Reading the interface of a minibinder for a plant ENTH domain

The target is the ENTH domain of the putative clathrin assembly protein At2g25430 from Arabidopsis thaliana. The site is a mostly helical surface bordered by loops, and a 67-residue minibinder lies against it with two helices.

Target sequence: VASNMAPDLEVAIVKATSHDDDPASEKYIREILNLTSLSRGYILACVTSVSRRLSKTRDWVVALKALMLVHRLLNEGDPIFQEEILYSTRRGTRMLNMSDFRDEAHSSSWDHSAFVRTYAGYLDQRLELALFERKSG

Starting binder sequence: GLEEEKEKDAKLIADFYKKLSDIFSNKKLSPKEKVKKLQDLFDEYTPKVIEIALIIKQLEKEEAENQ

Predicted complex (target, then binder):
Amino acid sequence: VASNMAPDLEVAIVKATSHDDDPASEKYIREILNLTSLSRGYILACVTSVSRRLSKTRDWVVALKALMLVHRLLNEGDPIFQEEILYSTRRGTRMLNMSDFRDEAHSSSWDHSAFVRTYAGYLDQRLELALFERKSG
Amino acid sequence: GLEEEKEKDAKLIADFYKKLSDIFSNKKLSPKEKVKKLQDLFDEYTPKVIEIALIIKQLEKEEAENQ
């Protein structure tokens, strides 16, 4: 059996980014933050899982919730998240490079697909600025 | 109803893009100031966009179940 160090983490990520009507997204985000505070292994698993979710989804709501999770991880998570997410984006996994994202789950969703692409671009720019400032300070 | 919520959604997104355009066209903003304004804009709009999408999904589900 492949060792999955973070089955609870994977469930929390799916729940936090689900299109389902779950107002308790904050509960799952807090659980993700708690688990990823325990070790770098959880941080790496989290980045991998969120990157996979962003790359596979064709639902703009799921994509947007995943980007909101990234935003929270960058604001409130372990500082290592900043380096790992930037690395994941630049290394060819294209985590925050969503220039070709297109919703396929809704009619009349072109503007929402663009919203997702713009948000991912903003997070990428913000991440670079934050890392530049951290290294400069 | 459903059509009213879809109209609210369209207006919300249009309003977002107008404000986004204003930020990018303001040449007085430094890169750091621009990132801050974008942060504030996304903080304001992402919860609203998600909320209306969930309402629309629920209304569409209710219409399907009533037919």

The binder's first helix faces target D111, H112 and F115. Its second runs from target R126 and Y122, past Y119 and L64, to W60 and the H19 loop. All structures and binding outcomes here come from computation, not measurement. Each trial makes one or more swaps in the template, the best design so far, beginning with the starting binder.

Is complex formation predicted to be favoured or disfavoured by F to Y at position 42 with I to M at position 50? Disfavoured. On the second helix, binder Y42 keeps its place among target F115, T118, Y119 and Y122 and adds hydrogen bonds, while binder M50 extends to target V61. Nearby, binder T46 loses touch with target F115 and Y119. Burying a hydroxyl may cost more than its bonds repay, though either swap could be responsible.

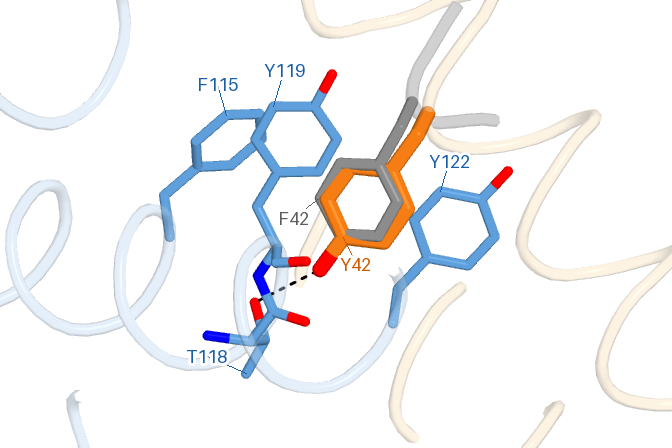
F to Y at position 42 beside target F115, T118, Y119 and Y122, with the old side chain gray, the new one orange and target residues blue. Each close-up shows one of several predicted models, with close polar atoms joined by dashes; the text goes by what most predictions agree on, which may be fewer bonds.

Would V to D at position 35 help or hurt the modelled interaction? Hurt. Binder V35, early in the second helix, rests against target R126 and L129. Aspartate trades that packing for a hydrogen bond to target Y122, which suggests that a charged group is a poor substitute for nonpolar surface here.

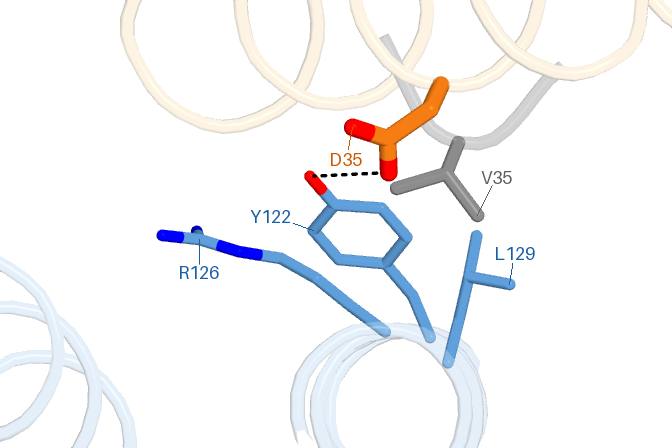
V to D at position 35, with target Y122, R126 and L129.

Any predicted binding penalty from I to Y at position 13? Probably, yes. This first-helix side chain leaves target D111 for S109 and W110. Binder D9 also turns to target W110 and gives up its hydrogen bond to target H112. The new contacts may not make up for those displaced.

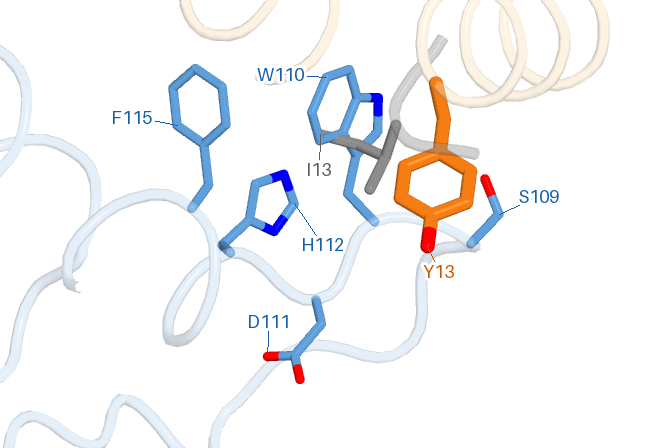
I to Y at position 13, with target S109, W110, D111, H112 and F115.

Is predicted binding increased, decreased or unchanged by I to Y at position 13, D to L at position 43 and L to T at position 54? Decreased. This time binder Y13 lies against target D111, H112 and F115, hydrogen bonding to the histidine in place of binder D9. Binder L43 meets target H71, and binder position 54 shifts from target H19 to D21. These plausible contacts do not reveal which swap is costly.

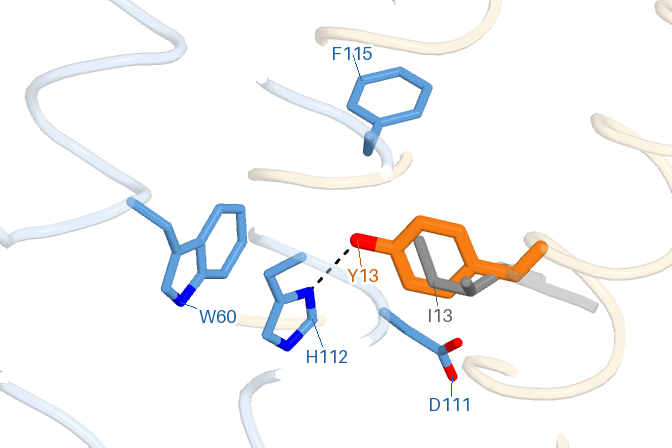
I to Y at position 13, with target W60, D111, H112 and F115.

Do V to A at position 49 and K to E at position 57 favour or disfavour the modelled complex? They disfavour it. Binder A49 hardly reaches target W60 and F115, the rings that valine covers. Binder E57 exchanges lysine's salt bridge with target D20 for hydrogen bonds to target H19 and H106. Either loss could matter.

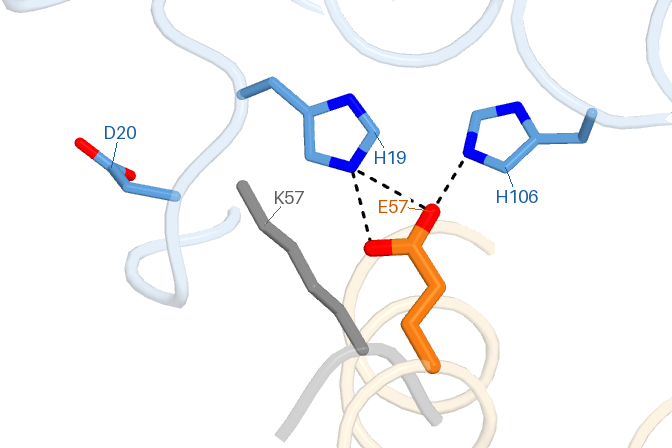
K to E at position 57, with target H19, D20 and H106.

Would L to I at position 38, Q to D at position 39 and K to E at position 57 help or hurt predicted binding? Help, by a large margin, and all three enter the template. Where binder Q39 simply leans on target Y122, D39 hydrogen bonds to target H71 and Y122 and forms a salt bridge with target R126. Binder I38 still touches target Y122, and binder E57 bonds to target H19 instead of pairing with D20. A carboxylate among hydrogen bond donors and a positive charge is an appealing explanation, but no trial isolates it.

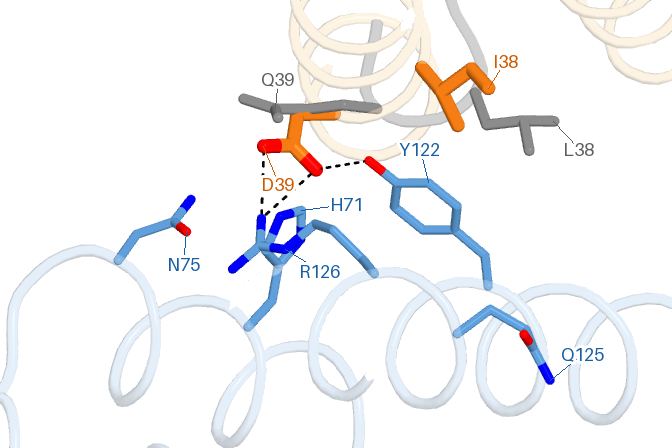
Q to D at position 39 and L to I at position 38, with target H71, N75, Y122, Q125 and R126.

Any computed binding penalty from D to E at position 9? None, and no bonus either, so the template stays. Both acids hydrogen bond from the first helix to target H112, and the extra length appears to make little difference.

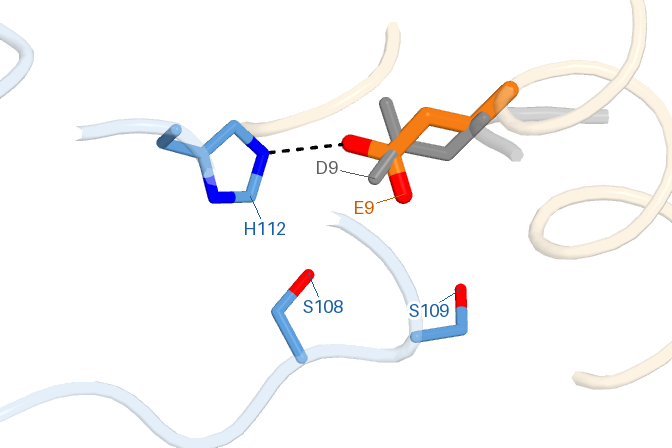
D to E at position 9, with target S108, S109 and H112.

Does predicted binding rise, fall or hold with I to L at position 13 and I to G at position 38? It roughly holds, and neither swap is kept. Binder L13 settles against target D111 and F115, where isoleucine makes only glancing contact with that patch, while binder G38 all but loses target Y122. A gain may offset a loss, or both may be minor.

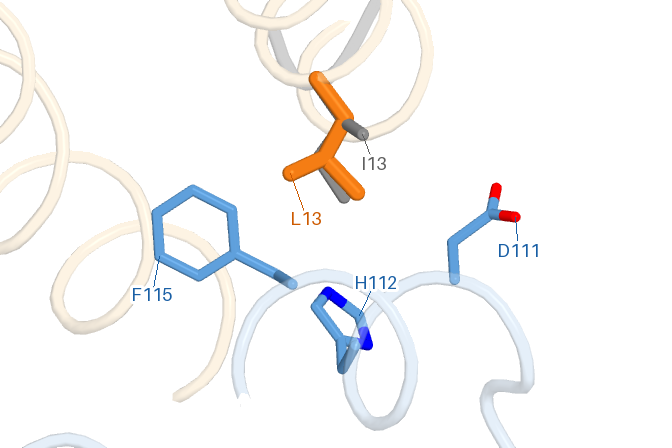
I to L at position 13, with target D111, H112 and F115.

Is the modelled complex favoured or disfavoured by D to H at position 9 with I to Y at position 38? Neither, so the template stands. Binder H9 preserves the hydrogen bond to target H112 and adds packing, and binder Y38 meets target Y122 as isoleucine does. Both positions seem to accept some variety.

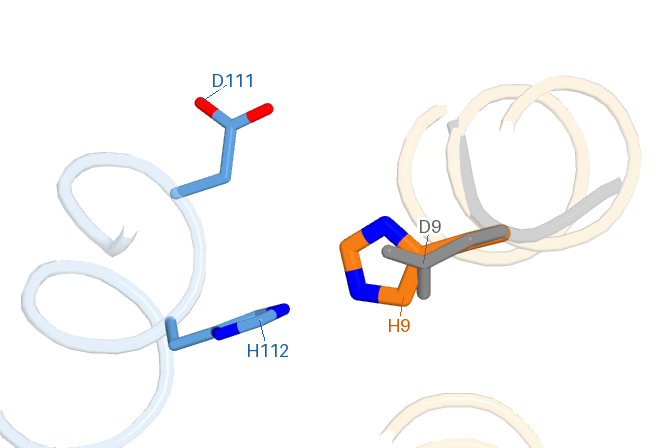
D to H at position 9, with target D111 and H112.

Would T to I at position 46 help or hurt the predicted interaction? It probably hurts. From the middle of the second helix, either residue touches target L64, M68, F115 and Y119. Such nonpolar surroundings might seem to invite isoleucine, but binder F42 loses contact with target T118, hinting that the added bulk disturbs the neighbouring fit.

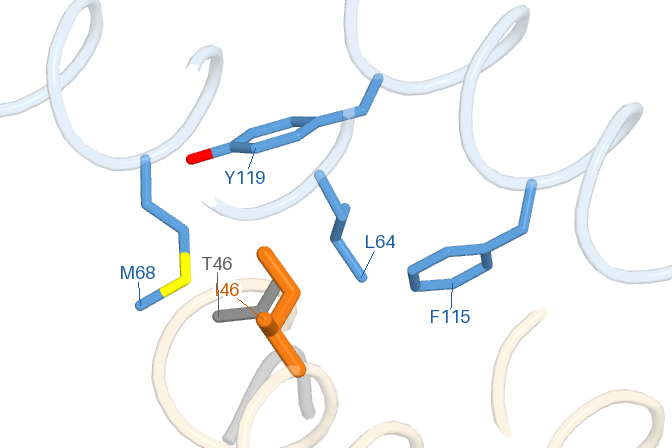
T to I at position 46, with target L64, M68, F115 and Y119.

Is a binding penalty expected from D to E at position 40? Yes. Neither acid makes lasting contact with the target. Next door, however, binder D39 loses its hydrogen bond to target Y122 and its packing against target R126, so the effect may be indirect.

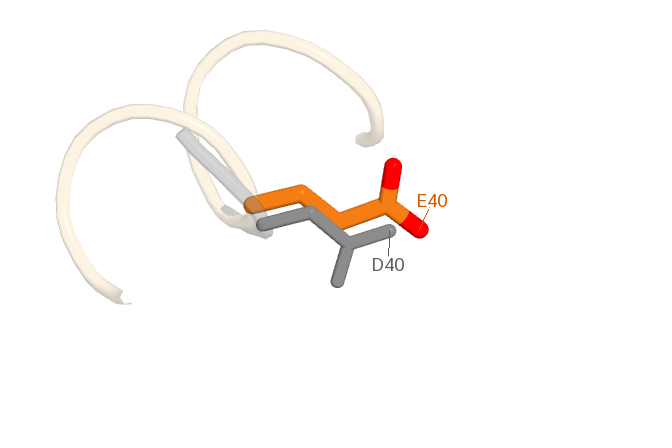
D to E at position 40, with no target residue near enough to draw.

Do L to Y at position 54 and E to F at position 57 increase, decrease or preserve predicted binding? They decrease it greatly. In the template, binder L54 touches target D21 and binder E57 hydrogen bonds to target H19. The variant cannot be placed reliably on the target, so its contacts offer no explanation. Bulky rings may simply fit poorly beside this polar loop.

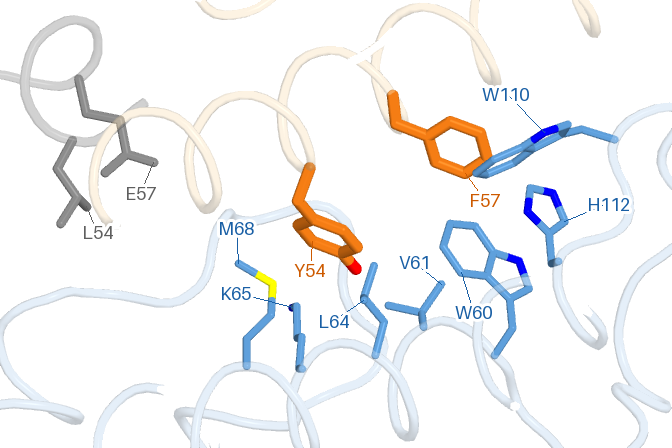
L to Y at position 54 and E to F at position 57, with the old binder laid onto the new pose near target W60, V61, L64, K65, M68, W110 and H112.

Does F to L at position 42 favour or disfavour complex formation in the model? It disfavours it. Binder L42 retains target Y119 and Y122 and picks up H71, but lets go of target F115 and T118. Leucine seems too small to span this aromatic patch as phenylalanine does.

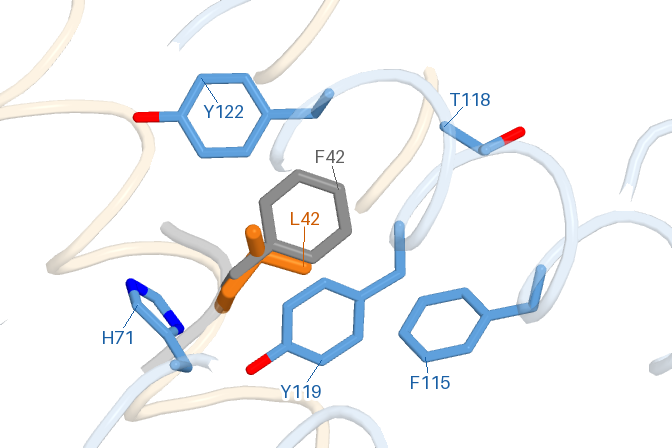
F to L at position 42, with target H71, F115, T118, Y119 and Y122.

Would D to Q at position 39, F to N at position 42 and I to V at position 50 help or hurt modelled binding? Hurt, severely. Together they remove the charge facing target R126, replace the ring beside target F115 and Y119, and shorten the side chain against target L64. No dependable arrangement of the complex emerges, and the blame cannot be divided.

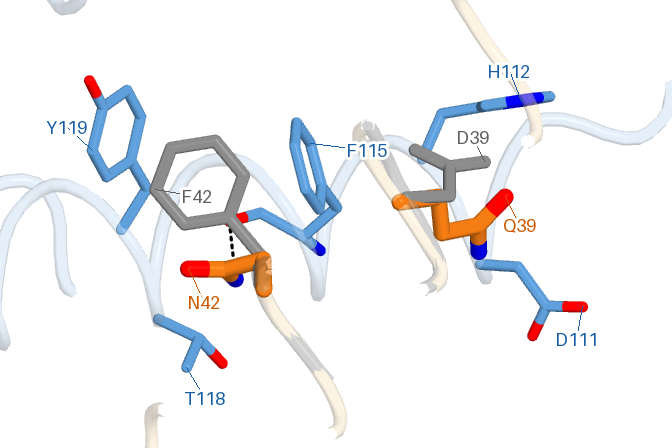
F to N at position 42 and D to Q at position 39, with the old binder laid onto the new pose near target D111, H112, F115, T118 and Y119.

Any predicted binding penalty from D to E at position 9 with A to G at position 53? None; it is a bonus, and both join the template. Binder E9 keeps the bond to target H112 and touches target W110, while binder G53 and V49 draw away from target W60. The position 9 swap is neutral alone, which points to glycine, by itself or together with glutamate. The contacts do not show why less packing would help.

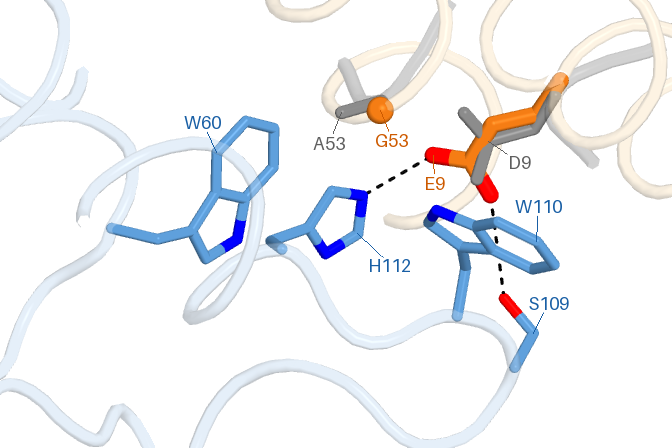
D to E at position 9 and A to G at position 53, with target W60, S109, W110 and H112.

Is computed binding increased, decreased or unchanged by I to F at position 13? Slightly increased, and the swap is carried forward. In this template binder I13 touches target W110, whereas F13 lies across target D111, H112 and F115. A ring may cover this patch better. Tyrosine's poorer showing could reflect its hydroxyl or the different template it is tested in.

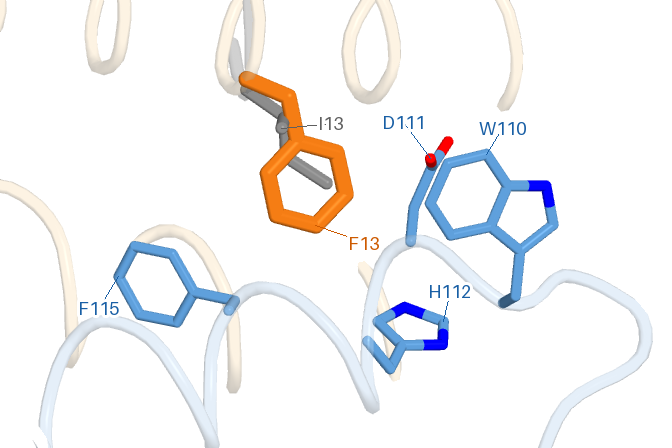
I to F at position 13, with target W110, D111, H112 and F115.

Is the predicted complex favoured or disfavoured by E to L at position 9, F to L at position 13 and Y to L at position 17? Disfavoured. Binder L9 touches target H112 without a hydrogen bond, binder L13 no longer reaches that histidine, and binder L17 loses tyrosine's contact with target T118. The first helix seems to need more reach or polarity than these leucines supply.

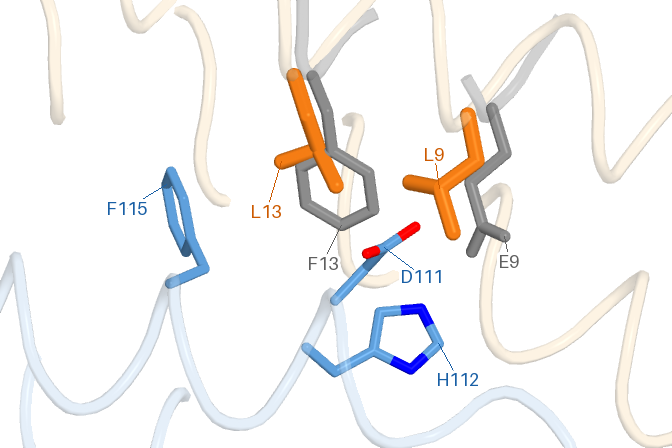
F to L at position 13 and E to L at position 9, with target D111, H112 and F115.

Would F to I at position 42 and V to Y at position 49 help or hurt the computed interaction? Hurt, and by a lot. Binder I42 holds target Y119 and Y122 but loses F115 and T118, much as leucine does. Binder Y49 still meets target F115, while binder F13 and Y17 lose their packing against target F115 and T118 respectively. A gap at one position and crowding at the other may both contribute.

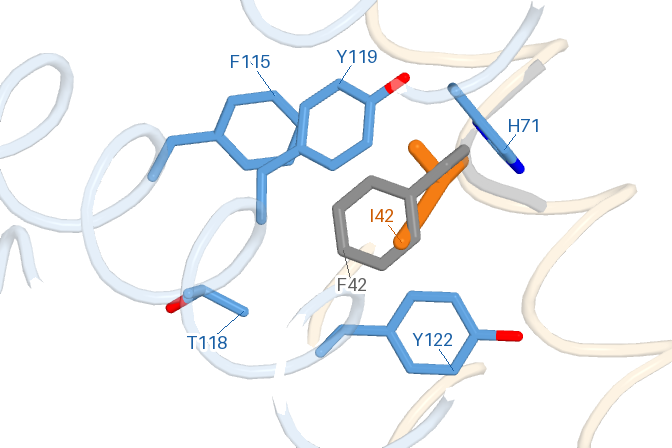
F to I at position 42, with target H71, F115, T118, Y119 and Y122.

Any modelled binding penalty from Y to M at position 17 with I to W at position 38? Yes, a penalty. Binder M17 gives up target T118 and finds no stable partner, while binder W38 stays against target Y122. The earlier tolerance at position 38 casts suspicion on losing tyrosine, although tryptophan's bulk cannot be excluded.

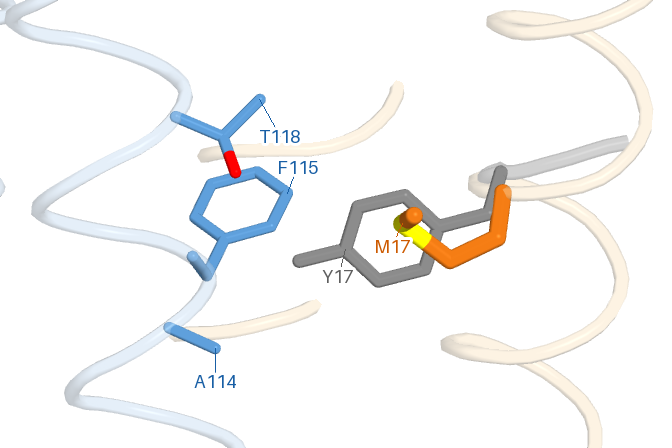
Y to M at position 17, with target A114, F115 and T118.

The best design overall differs from the start at binder E9, F13, I38, D39, G53 and E57. It is predicted to bind far better than the start, with a confidently modelled interface.

Its sequence: GLEEEKEKEAKLFADFYKKLSDIFSNKKLSPKEKVKKIDDLFDEYTPKVIEIGLIIEQLEKEEAENQ

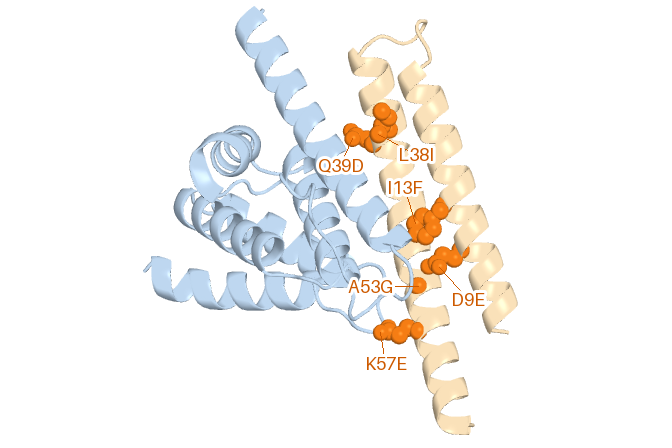
The whole final complex, with the target pale blue, the binder pale orange and side chains that differ from the start as orange spheres.

For this target, the predictions favour a second helix with phenylalanine at position 42, spanning target F115, T118, Y119 and Y122, and aspartate at position 39, facing target H71, Y122 and R126. Around these they favour modest nonpolar side chains at binder positions 35, 49 and 50, probably threonine at 46, aspartate at 40, and glycine at 53 in company with E9. Binder L54 and E57 meet the target's H19 loop, and binder position 38 appears permissive. On the first helix, the favoured pattern is a hydrogen bond partner for target H112 at position 9, phenylalanine at 13 and tyrosine at 17. Several of these preferences, including D39, rest on swaps made together. The predictions argue against replacing binder F42, putting an acid at 35, placing rings at both 54 and 57, or stripping the first helix of its aromatic and polar contacts.